A tryptophan on a helix of the target, a molybdopterin-dependent oxidoreductase (possibly just one domain of it), was the landmark of this binding site, which also took in several acidic loop residues. The starting design was an 81-residue helical minibinder.

Target sequence: MTDLETHEVPASVSTDDWRLQITGAVERPRQYTEGEIRESRLETFTQDFECVEGWVATGLDWKGVRVGTLLDEADPVDEGYGLVRSMDEGYACSFRLDRLRDAVVALEVDGEALPVEHGGPARLVPTDDGRDCWESVKWVTEIQISEEEPTKDDTASDIALSRID

Starting binder sequence: GRSLVELFREAFRAFKQGTDLAEFREIVEEIAASPEVSPEDRERLLEAARTSATVRELFGQTLRTLREYPQLERLARHFSL

Here is the predicted structure of the unmutated complex.
């Protein structure tokens, strides 16, 4: 716990009226409050979190809703992509839809509400072994579905870097 | 010369693409040479480039060295828990 680095929370992050939107190439666009997500079937999974800076938070117990559960309600295209956007404007990460379905929108870590400095109220957490830390999108607010792969300018790395200037 | 932001963007893209260590070292050395990098941090980056065994280790050391720079904060906060 005390070995973890934290960063300042962007001014654009607000926890008071957080919503998660499912938009784009879906038959039924959706918007969820935290309460509505908690009414769904929540899952728990345990994973280490390895920071690029070289330290590891071991054995984190994440709890949240499987993205596939939310997507089923929205009825997306059969194949495609999801662009996952943060409240930190300009930050987004793209995923193939099948990979995204297995990810979790985490509301809790280690039995506690996810702290805002660690991505609360909700953080997208991929569950596959090949994930990178930047793909665990902090302060997630929108999942935008598309049939075509988002351009490189829409990926987390390019979007974030283009907004620094 | 390219800005520090542009150079860091190149490093991140190279890291994601699996660039080999020798090529990645050259990118970090160019970052170290940036006038926006303090002399103390330049020495840290050059030492990291000489001693890191992997691209992941070197990129992590580069990020650790530069994370307090205001122009890089927007990206750096997403590389952590």
């Amino acid at each position: 716990m005390t070995d973890l680095e934290t960063h300042e929370v962007p001014a654009s992050v607000s926890t008071d009226d957080w919503r998660l939107q499912i938009t784009g190439a879906v038959e039924r666009p959706r918007q969820y409050t935290e309460g509505e997500i908690r009414e769904s079937r929540l899952e728990t999974f345990t994973q280490d979190f390895e920071c690029v800076e070289g330290w590891v938070a071991t054995g984190l117990d994440w709890k949240g809703v499987r993205v596939g559960t939310l997507l089923d309600e929205a009825d997306p295209v059969d194949e495609g992509y999801g662009l996952v956007r943060s409240m930190d404007e300009g930050y987004a990460c793209s995923f193939r839809l099948d990979r995204l379905r297995d990810a979790v929108v985490a509301l809790e870590v280690d039995g506690e509400a996810l702290p805002v400095e660690h991505g609360g109220p909700a953080r997208l957490v991929p569950t596959d072994d090949g994930r990178d830390c930047w793909e665990s999108v902090k302060w997630v607010t929108e999942i935008q579905i598309s049939e075509e792969e988002p351009t490189k300018d829409d990926t987390a790395s390019d979007i974030a870097l283009s907004r620094i200037d | 010369g390219r800005s520090l932001v542009e150079l860091f963007r190149e490093a991140f893209r190279a890291f994601k693409q699996g660039t080999d260590l020798a090529e990645f070292r050259e990118i970090v050395e160019e970052i170290a040479a940036s006038p926006e990098v303090s002399p103390e941090d330049r020495e840290r980056l050059l030492e990291a480039a000489r001693t890191s065994a992997t691209v992941r280790e070197l990129f992590g050391q580069t990020l650790r060295t530069l994370r307090e720079y205001p122009q890089l904060e927007r990206l750096a906060r997403h590389f952590s828990l």

All structures and binding effects described here, however believable, were computed and not measured. Each design was made by mutating the template, meaning the best binder up to that point.

The first design combined p.Glu73Tyr and p.His78Ala in helix 5. Glu73 had packed against and hydrogen-bonded to target His7, while His78 had lain against target Asp88, Tyr91 and Trp139, with a hydrogen bond to the aspartate. For this variant, predicted binding deteriorated sharply, and no reliable bound arrangement emerged. Removing the histidine ring may have left a gap among the target's aromatic side chains, but the tyrosine could also have contributed.

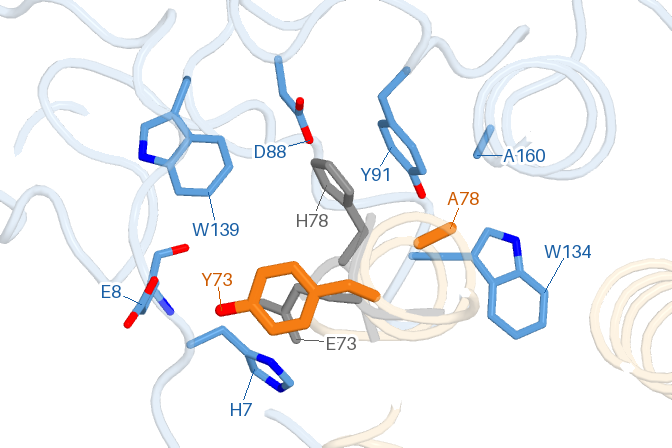
Mutations p.His78Ala and p.Glu73Tyr overlaid on the template's pose near target His7, Asp88, Tyr91 and Trp139, with old side chains gray, new ones orange and target residues blue. The close-ups each come from a single predicted structure, whose polar contacts are dashed; some don't hold up in repeat predictions, and the text doesn't count them.

Next came p.Arg77Ile with p.His78Leu. His78's neighbor Arg77 had formed a salt bridge with target Asp88, rested against His7, Pro10 and Trp139, and hydrogen-bonded through its backbone to Lys138. The prediction was greatly reduced binding. The binder could not be placed with confidence, perhaps because neither hydrocarbon side chain could offer Asp88 a polar partner.

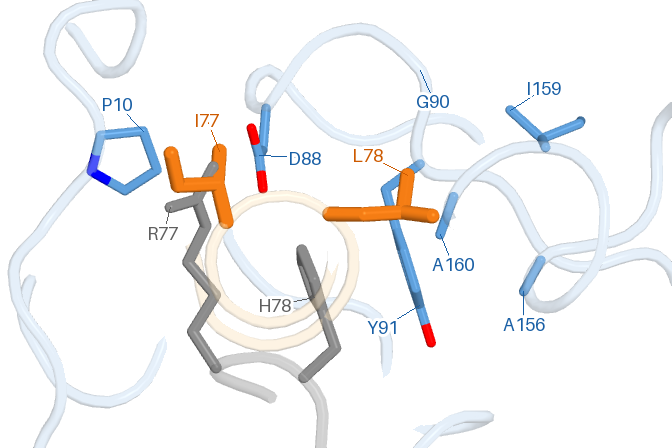
Mutations p.Arg77Ile and p.His78Leu overlaid on the template's pose, near target Pro10, Asp88 and Tyr91.

The mutation p.Glu73Gln replaced the acid beside target His7 with an amide of similar size. Predicted affinity stayed about level, and the template was kept. Gln73 made no lasting contact with the target, which suggested that neither the charge nor the bond to His7 was essential.

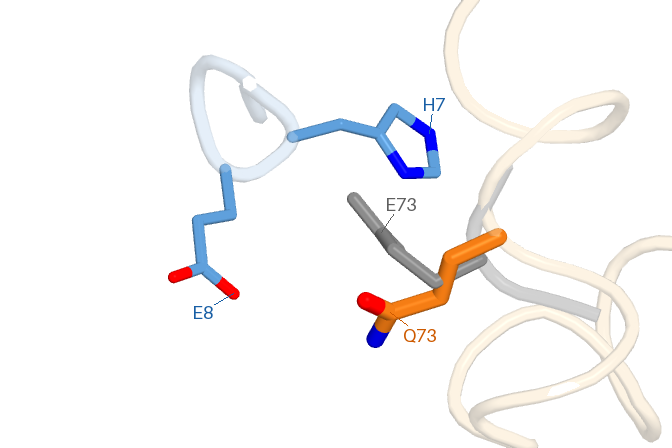
Mutation p.Glu73Gln beside target His7 and Glu8.

Then p.His78Leu was tried alone, replacing the ring that met target Asp88, Tyr91 and Trp139. Binding was expected to deteriorate severely, and no dependable pose was found. A change at this position was thus enough for a large predicted loss. Leucine offers bulk but is neither flat nor able to hydrogen-bond through its side chain, so the site probably needed more than hydrophobic filling.

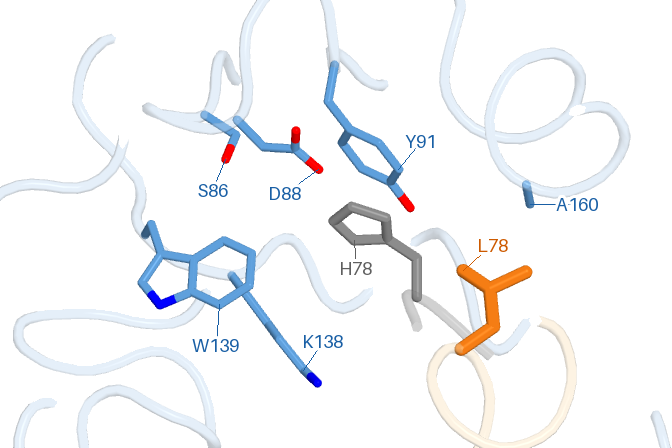
Mutation p.His78Leu among target Ser86, Asp88, Tyr91 and Trp139.

Another design paired p.Phe12Tyr in helix 1 with p.Gly60Ala in helix 4. Phe12 had leaned on the landmark tryptophan, target Trp134, and Gly60 had grazed target Val52 and Glu53. The predicted call was reduced binding. The variant's position on the target was uncertain, so its contacts offered no explanation. Either the added hydroxyl or the added methyl group might have crowded the interface.

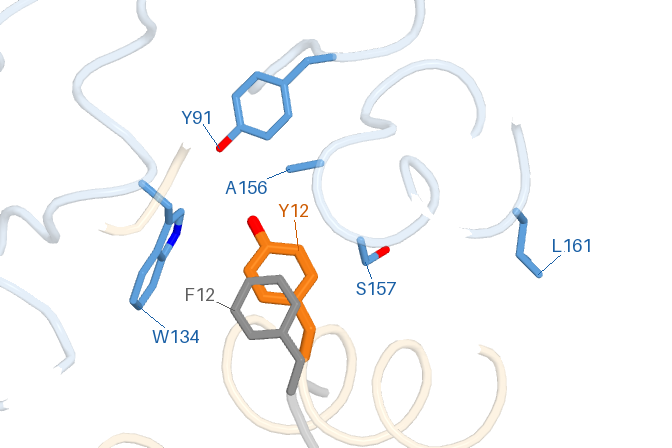
Mutation p.Phe12Tyr near target Tyr91 and Trp134.

The mutations p.Arg13His in helix 1 and p.Gln71Glu in helix 5 changed residues with no persistent target partner. Computed affinity remained roughly that of the template, which was retained. Neither new side chain engaged the target. Elsewhere, binder Phe15 gained packing against target Val52, binder Ser80 a backbone hydrogen bond to target Lys138, and binder Leu81 a contact with target Met1, all without evident benefit.

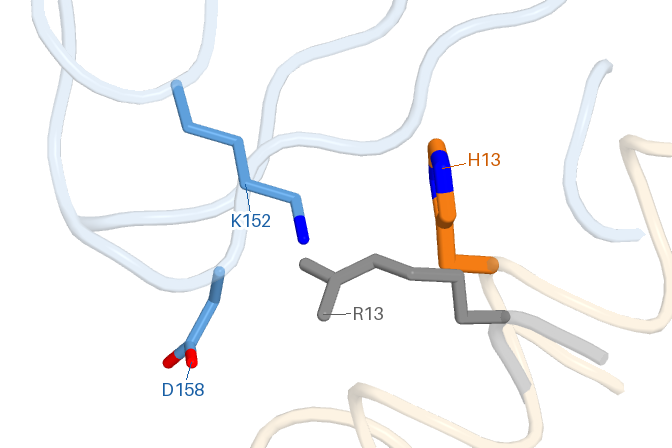
Mutation p.Arg13His with target Lys152 and Asp158.

In helix 1, p.Lys16Arg exchanged one positive side chain for another at a position resting against target Trp134. Predicted binding improved, and this design became the template. Arg16 kept the contact, and its flat guanidinium group may have suited the indole ring better than lysine's amine did. The same Phe15 and Ser80 contacts appeared as in the preceding, neutral design, so they were unlikely to explain the gain alone.

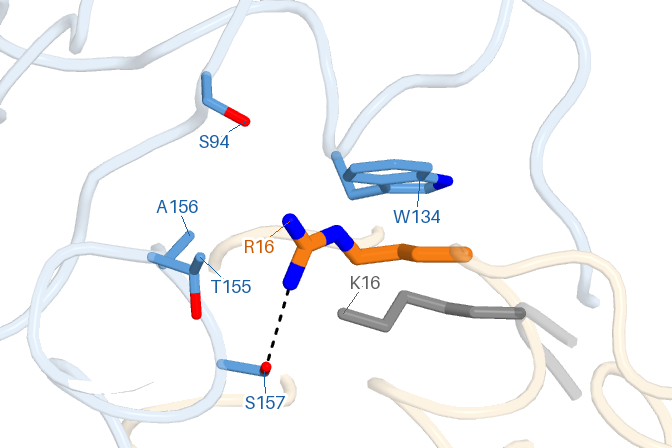
Mutation p.Lys16Arg near target Ser94, Trp134 and Ala156.

The following design applied p.Arg16Lys beside target Trp134, together with p.Gly60Arg where glycine had skimmed target Val52 and Glu53. The calculation pointed to reduced binding. Lys16 still lay against the tryptophan, while Arg60 formed a salt bridge with target Glu50, hydrogen-bonded to the backbone of Val52 and pressed against Glu53 and Gly54. Giving up Arg16 could account for the loss, and the attractive new contacts did not rescue the pair.

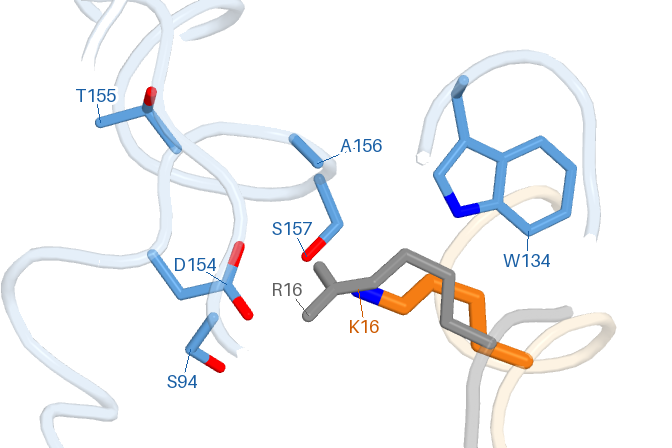
Mutation p.Arg16Lys near target Ser94, Trp134 and Thr155.

Back in helix 5, p.Arg74Ala accompanied p.Arg77Thr. Arg74 had hydrogen-bonded to the backbone of target Glu89, and Arg77 had spanned target His7, Pro10 and Trp139 while pairing with Asp88. Modelled affinity fell relative to the template. Ala74 had no steady partner, and Thr77 kept only the packing against Trp139 and the backbone bond to target Lys138. Removing positive charge beside an acidic loop probably cost more than was recovered when binder Phe12 and Leu75 met target Ile159.

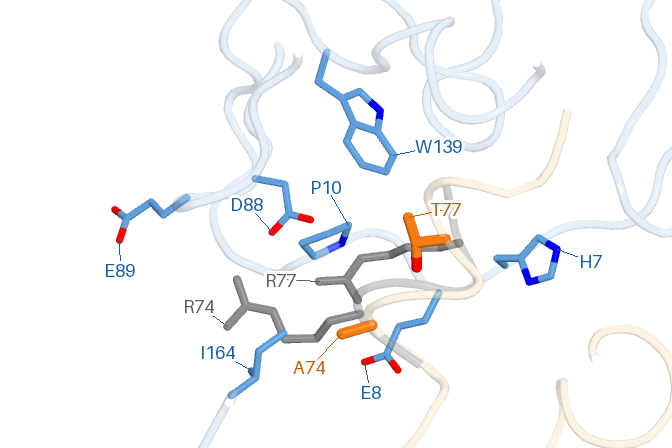
Mutations p.Arg77Thr and p.Arg74Ala with target His7, Pro10, Asp88, Glu89 and Trp139.

With p.Glu73Thr, the binder's partner for target His7 became shorter and branched. Binding was predicted to weaken. Thr73 held no stable contact, although the binder gained packing elsewhere against target Ile159 and Trp55. Glutamine had lost the His7 contact without penalty on the earlier template, so threonine's poorer fit in a helix seemed a likelier cause.

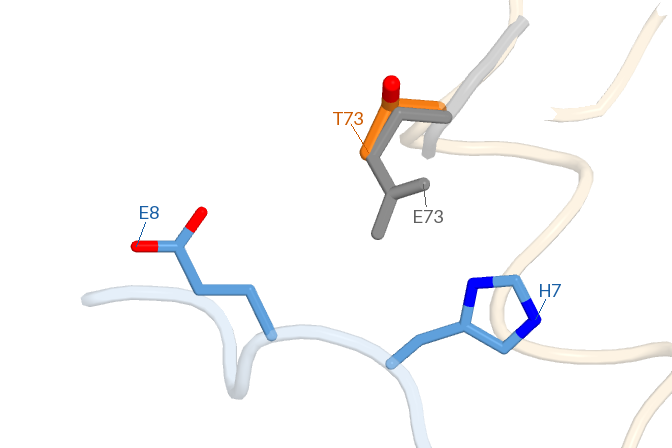
Mutation p.Glu73Thr beside target His7 and Glu8.

The pair p.Glu73Tyr and p.His78Glu again altered the residues facing target His7 and the target's Asp88, Tyr91 and Trp139 cluster. The forecast was much weaker binding, with no trustworthy pose. A glutamate near Asp88 could have been repelled, though the mutations were not separated here and uncharged replacements for His78 had also fared badly.

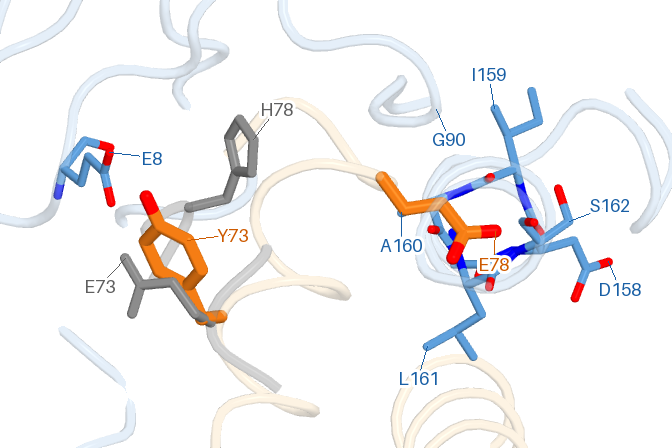
Mutations p.His78Glu and p.Glu73Tyr overlaid on the template's pose, with target Glu8, Gly90, Asp158 and Ile159.

The next design carried p.Asp20Ser in a loop and p.Leu75His in helix 5. Asp20 had no regular target contact, and Leu75 only brushed target Tyr91. Predicted affinity rose greatly, and both mutations passed into the template. Neither new residue held on to the target. Binder Phe79 gained packing against target Cys133, while backbone bonds from binder Ser80 to target Lys138 and from binder Leu81 to target Arg123 disappeared. These contacts did not explain the gain, and neither mutation could be credited alone.

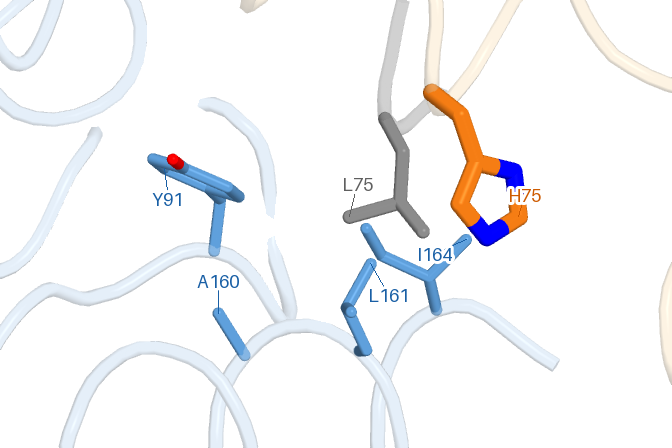
Mutation p.Leu75His near target Tyr91, Ala160 and Leu161.

On this template, p.Arg64Tyr in helix 4 was combined with p.Glu73Ile. By now Arg64 only grazed target Glu53, and Glu73 only grazed target His7 and Glu8. Modelled binding deteriorated badly, and the binder found no convincing placement. Losing a positive charge near Glu53, or putting another beta-branched residue into helix 5, might have been responsible.

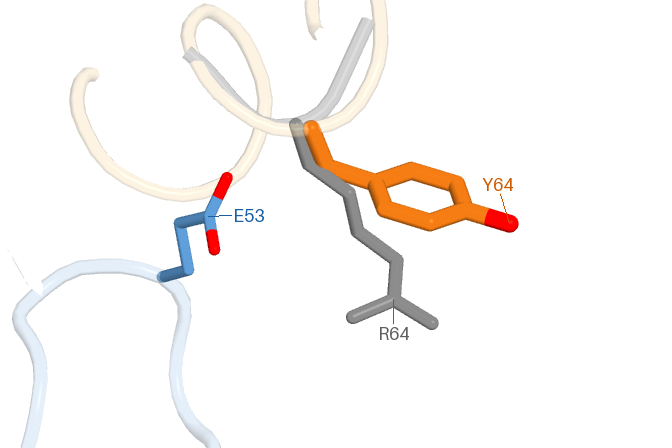
Mutation p.Arg64Tyr overlaid on the template's pose beside target Glu53.

Then came p.Arg16Gln with p.Ser80Thr. Arg16 had lain on target Trp134, and Ser80, in the binder's tail, had hydrogen-bonded to target Lys138 and, through its backbone, to Arg123. The predicted call was a large reduction in binding. Thr80 kept both bonds and added packing against target His7, whereas Gln16 made only glancing contact with Trp134 and nearby residues. Weaker packing on the tryptophan was a plausible cause, although binder Phe79 also lost target Cys133 and the threonine could not be cleared.

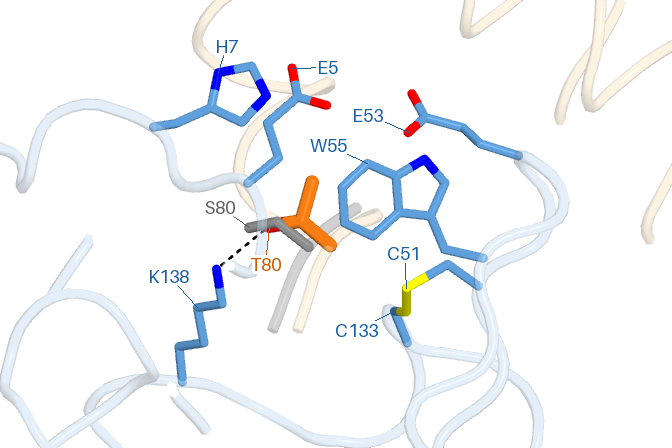
Mutation p.Ser80Thr among target His7, Cys133 and Lys138.

The mutations p.Glu26Arg in helix 2 and p.Ala76Leu in helix 5 replaced residues that had made no sustained target contact. Computed affinity rose, and this design became the template. Arg26 had no steady partner and Leu76 just reached target His7, while binder Arg64 took over from Arg67 in packing against target Glu53. A more positive binder may have suited the acidic site, but the contacts gave no clear explanation.

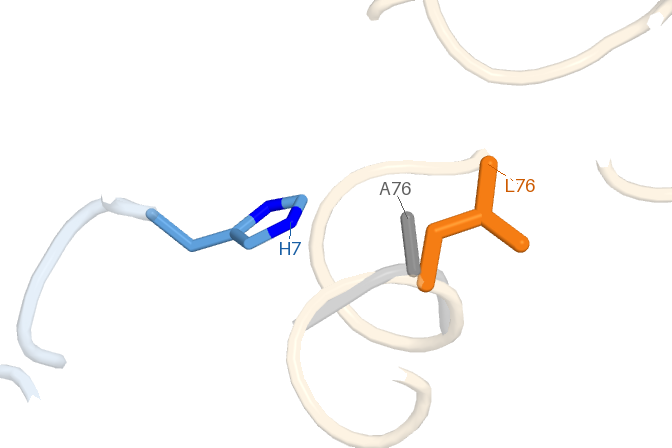
Mutation p.Ala76Leu beside target His7.

In helix 1, p.Arg9Trp put a large aromatic ring where arginine had no consistent target partner. Binding was expected to deteriorate. Trp9 packed against target Ala156, Ser157, Ala160 and Leu161, but binder Arg74 lost its bond to target Glu89 and binder Phe79 its packing against target Val52. The new patch may have been gained at the expense of the existing fit.

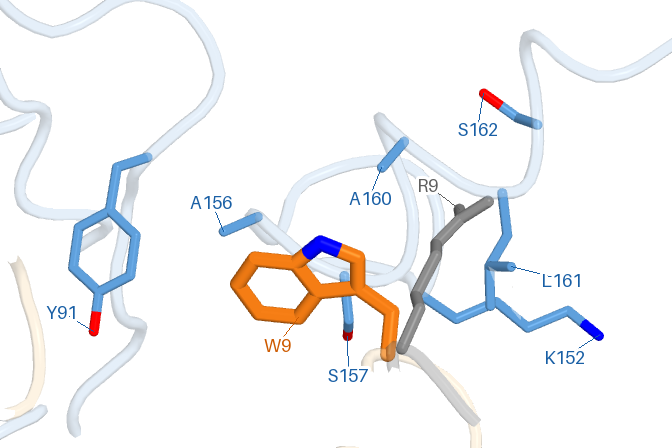
Mutation p.Arg9Trp with target Ala156, Ser157, Ala160 and Leu161.

A further design joined p.Val5Phe in helix 1 to p.Arg56Gln in helix 4. Val5 had no lasting contact, whereas Arg56 had rested on target Val52 and formed a salt bridge with target Asp132. Predicted affinity fell steeply. Phe5 found no partner and Gln56 scarcely reached Val52. Other contacts shifted too, with binder Phe15 leaving target Val52 and binder His78 meeting target Lys138. The lost salt bridge was the likeliest cause, though it was not tested alone.

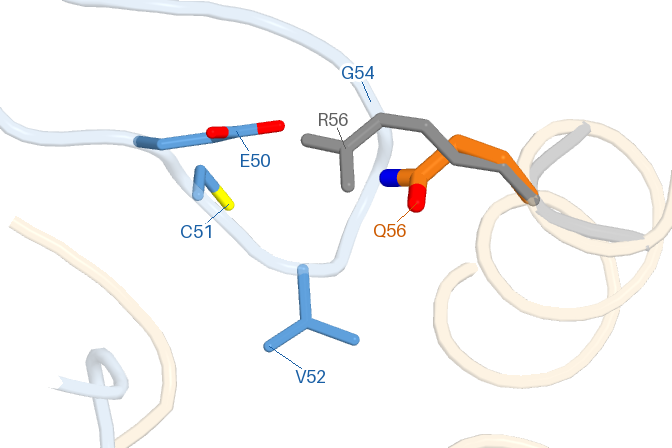
Mutation p.Arg56Gln, with the template overlaid on the new pose, near target Glu50, Cys51, Val52 and Gly54.

The best design overall carried p.Lys16Arg, p.Asp20Ser, p.Glu26Arg, p.Leu75His and p.Ala76Leu. It was predicted to bind far better than the starting design, and its interface was modelled with confidence.

Final binder sequence: GRSLVELFREAFRAFRQGTSLAEFRRIVEEIAASPEVSPEDRERLLEAARTSATVRELFGQTLRTLREYPQLERHLRHFSL

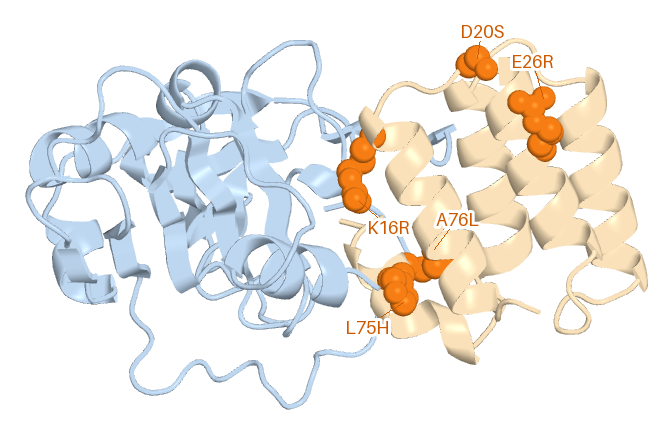
The final complex, with the target pale blue, the binder pale orange and the side chains that differ from the start shown as orange spheres.

Taken together, the predictions favored a binder that surrounded target Trp134 with the aromatic rings of Phe12, Phe15 and Phe79, and with arginine rather than lysine at position 16. They favored histidine at binder position 78, against target Asp88, Tyr91 and Trp139. They also favored long, positive side chains facing the acidic loops: binder Arg77 at target Asp88, Arg74 at the Glu89 backbone, Arg56 at Asp132, and Arg64 and Arg67 at Glu53. Binder Phe59 on target Val52, the hydrogen bonds of binder Ser80, and binder Leu81 against target Leu4, Phe49 and Leu60 extended the interface, although positions 15, 59, 67, 79 and 81 were never varied.

Away from the main contacts, the predictions favored binder Ser20 with His75, and Arg26 with Leu76, each supported only as a pair. They went against replacing His78, putting threonine at position 73 or tryptophan at position 9, and every combination that removed an interface arginine. Added contacts alone were a poor guide to stronger predicted binding.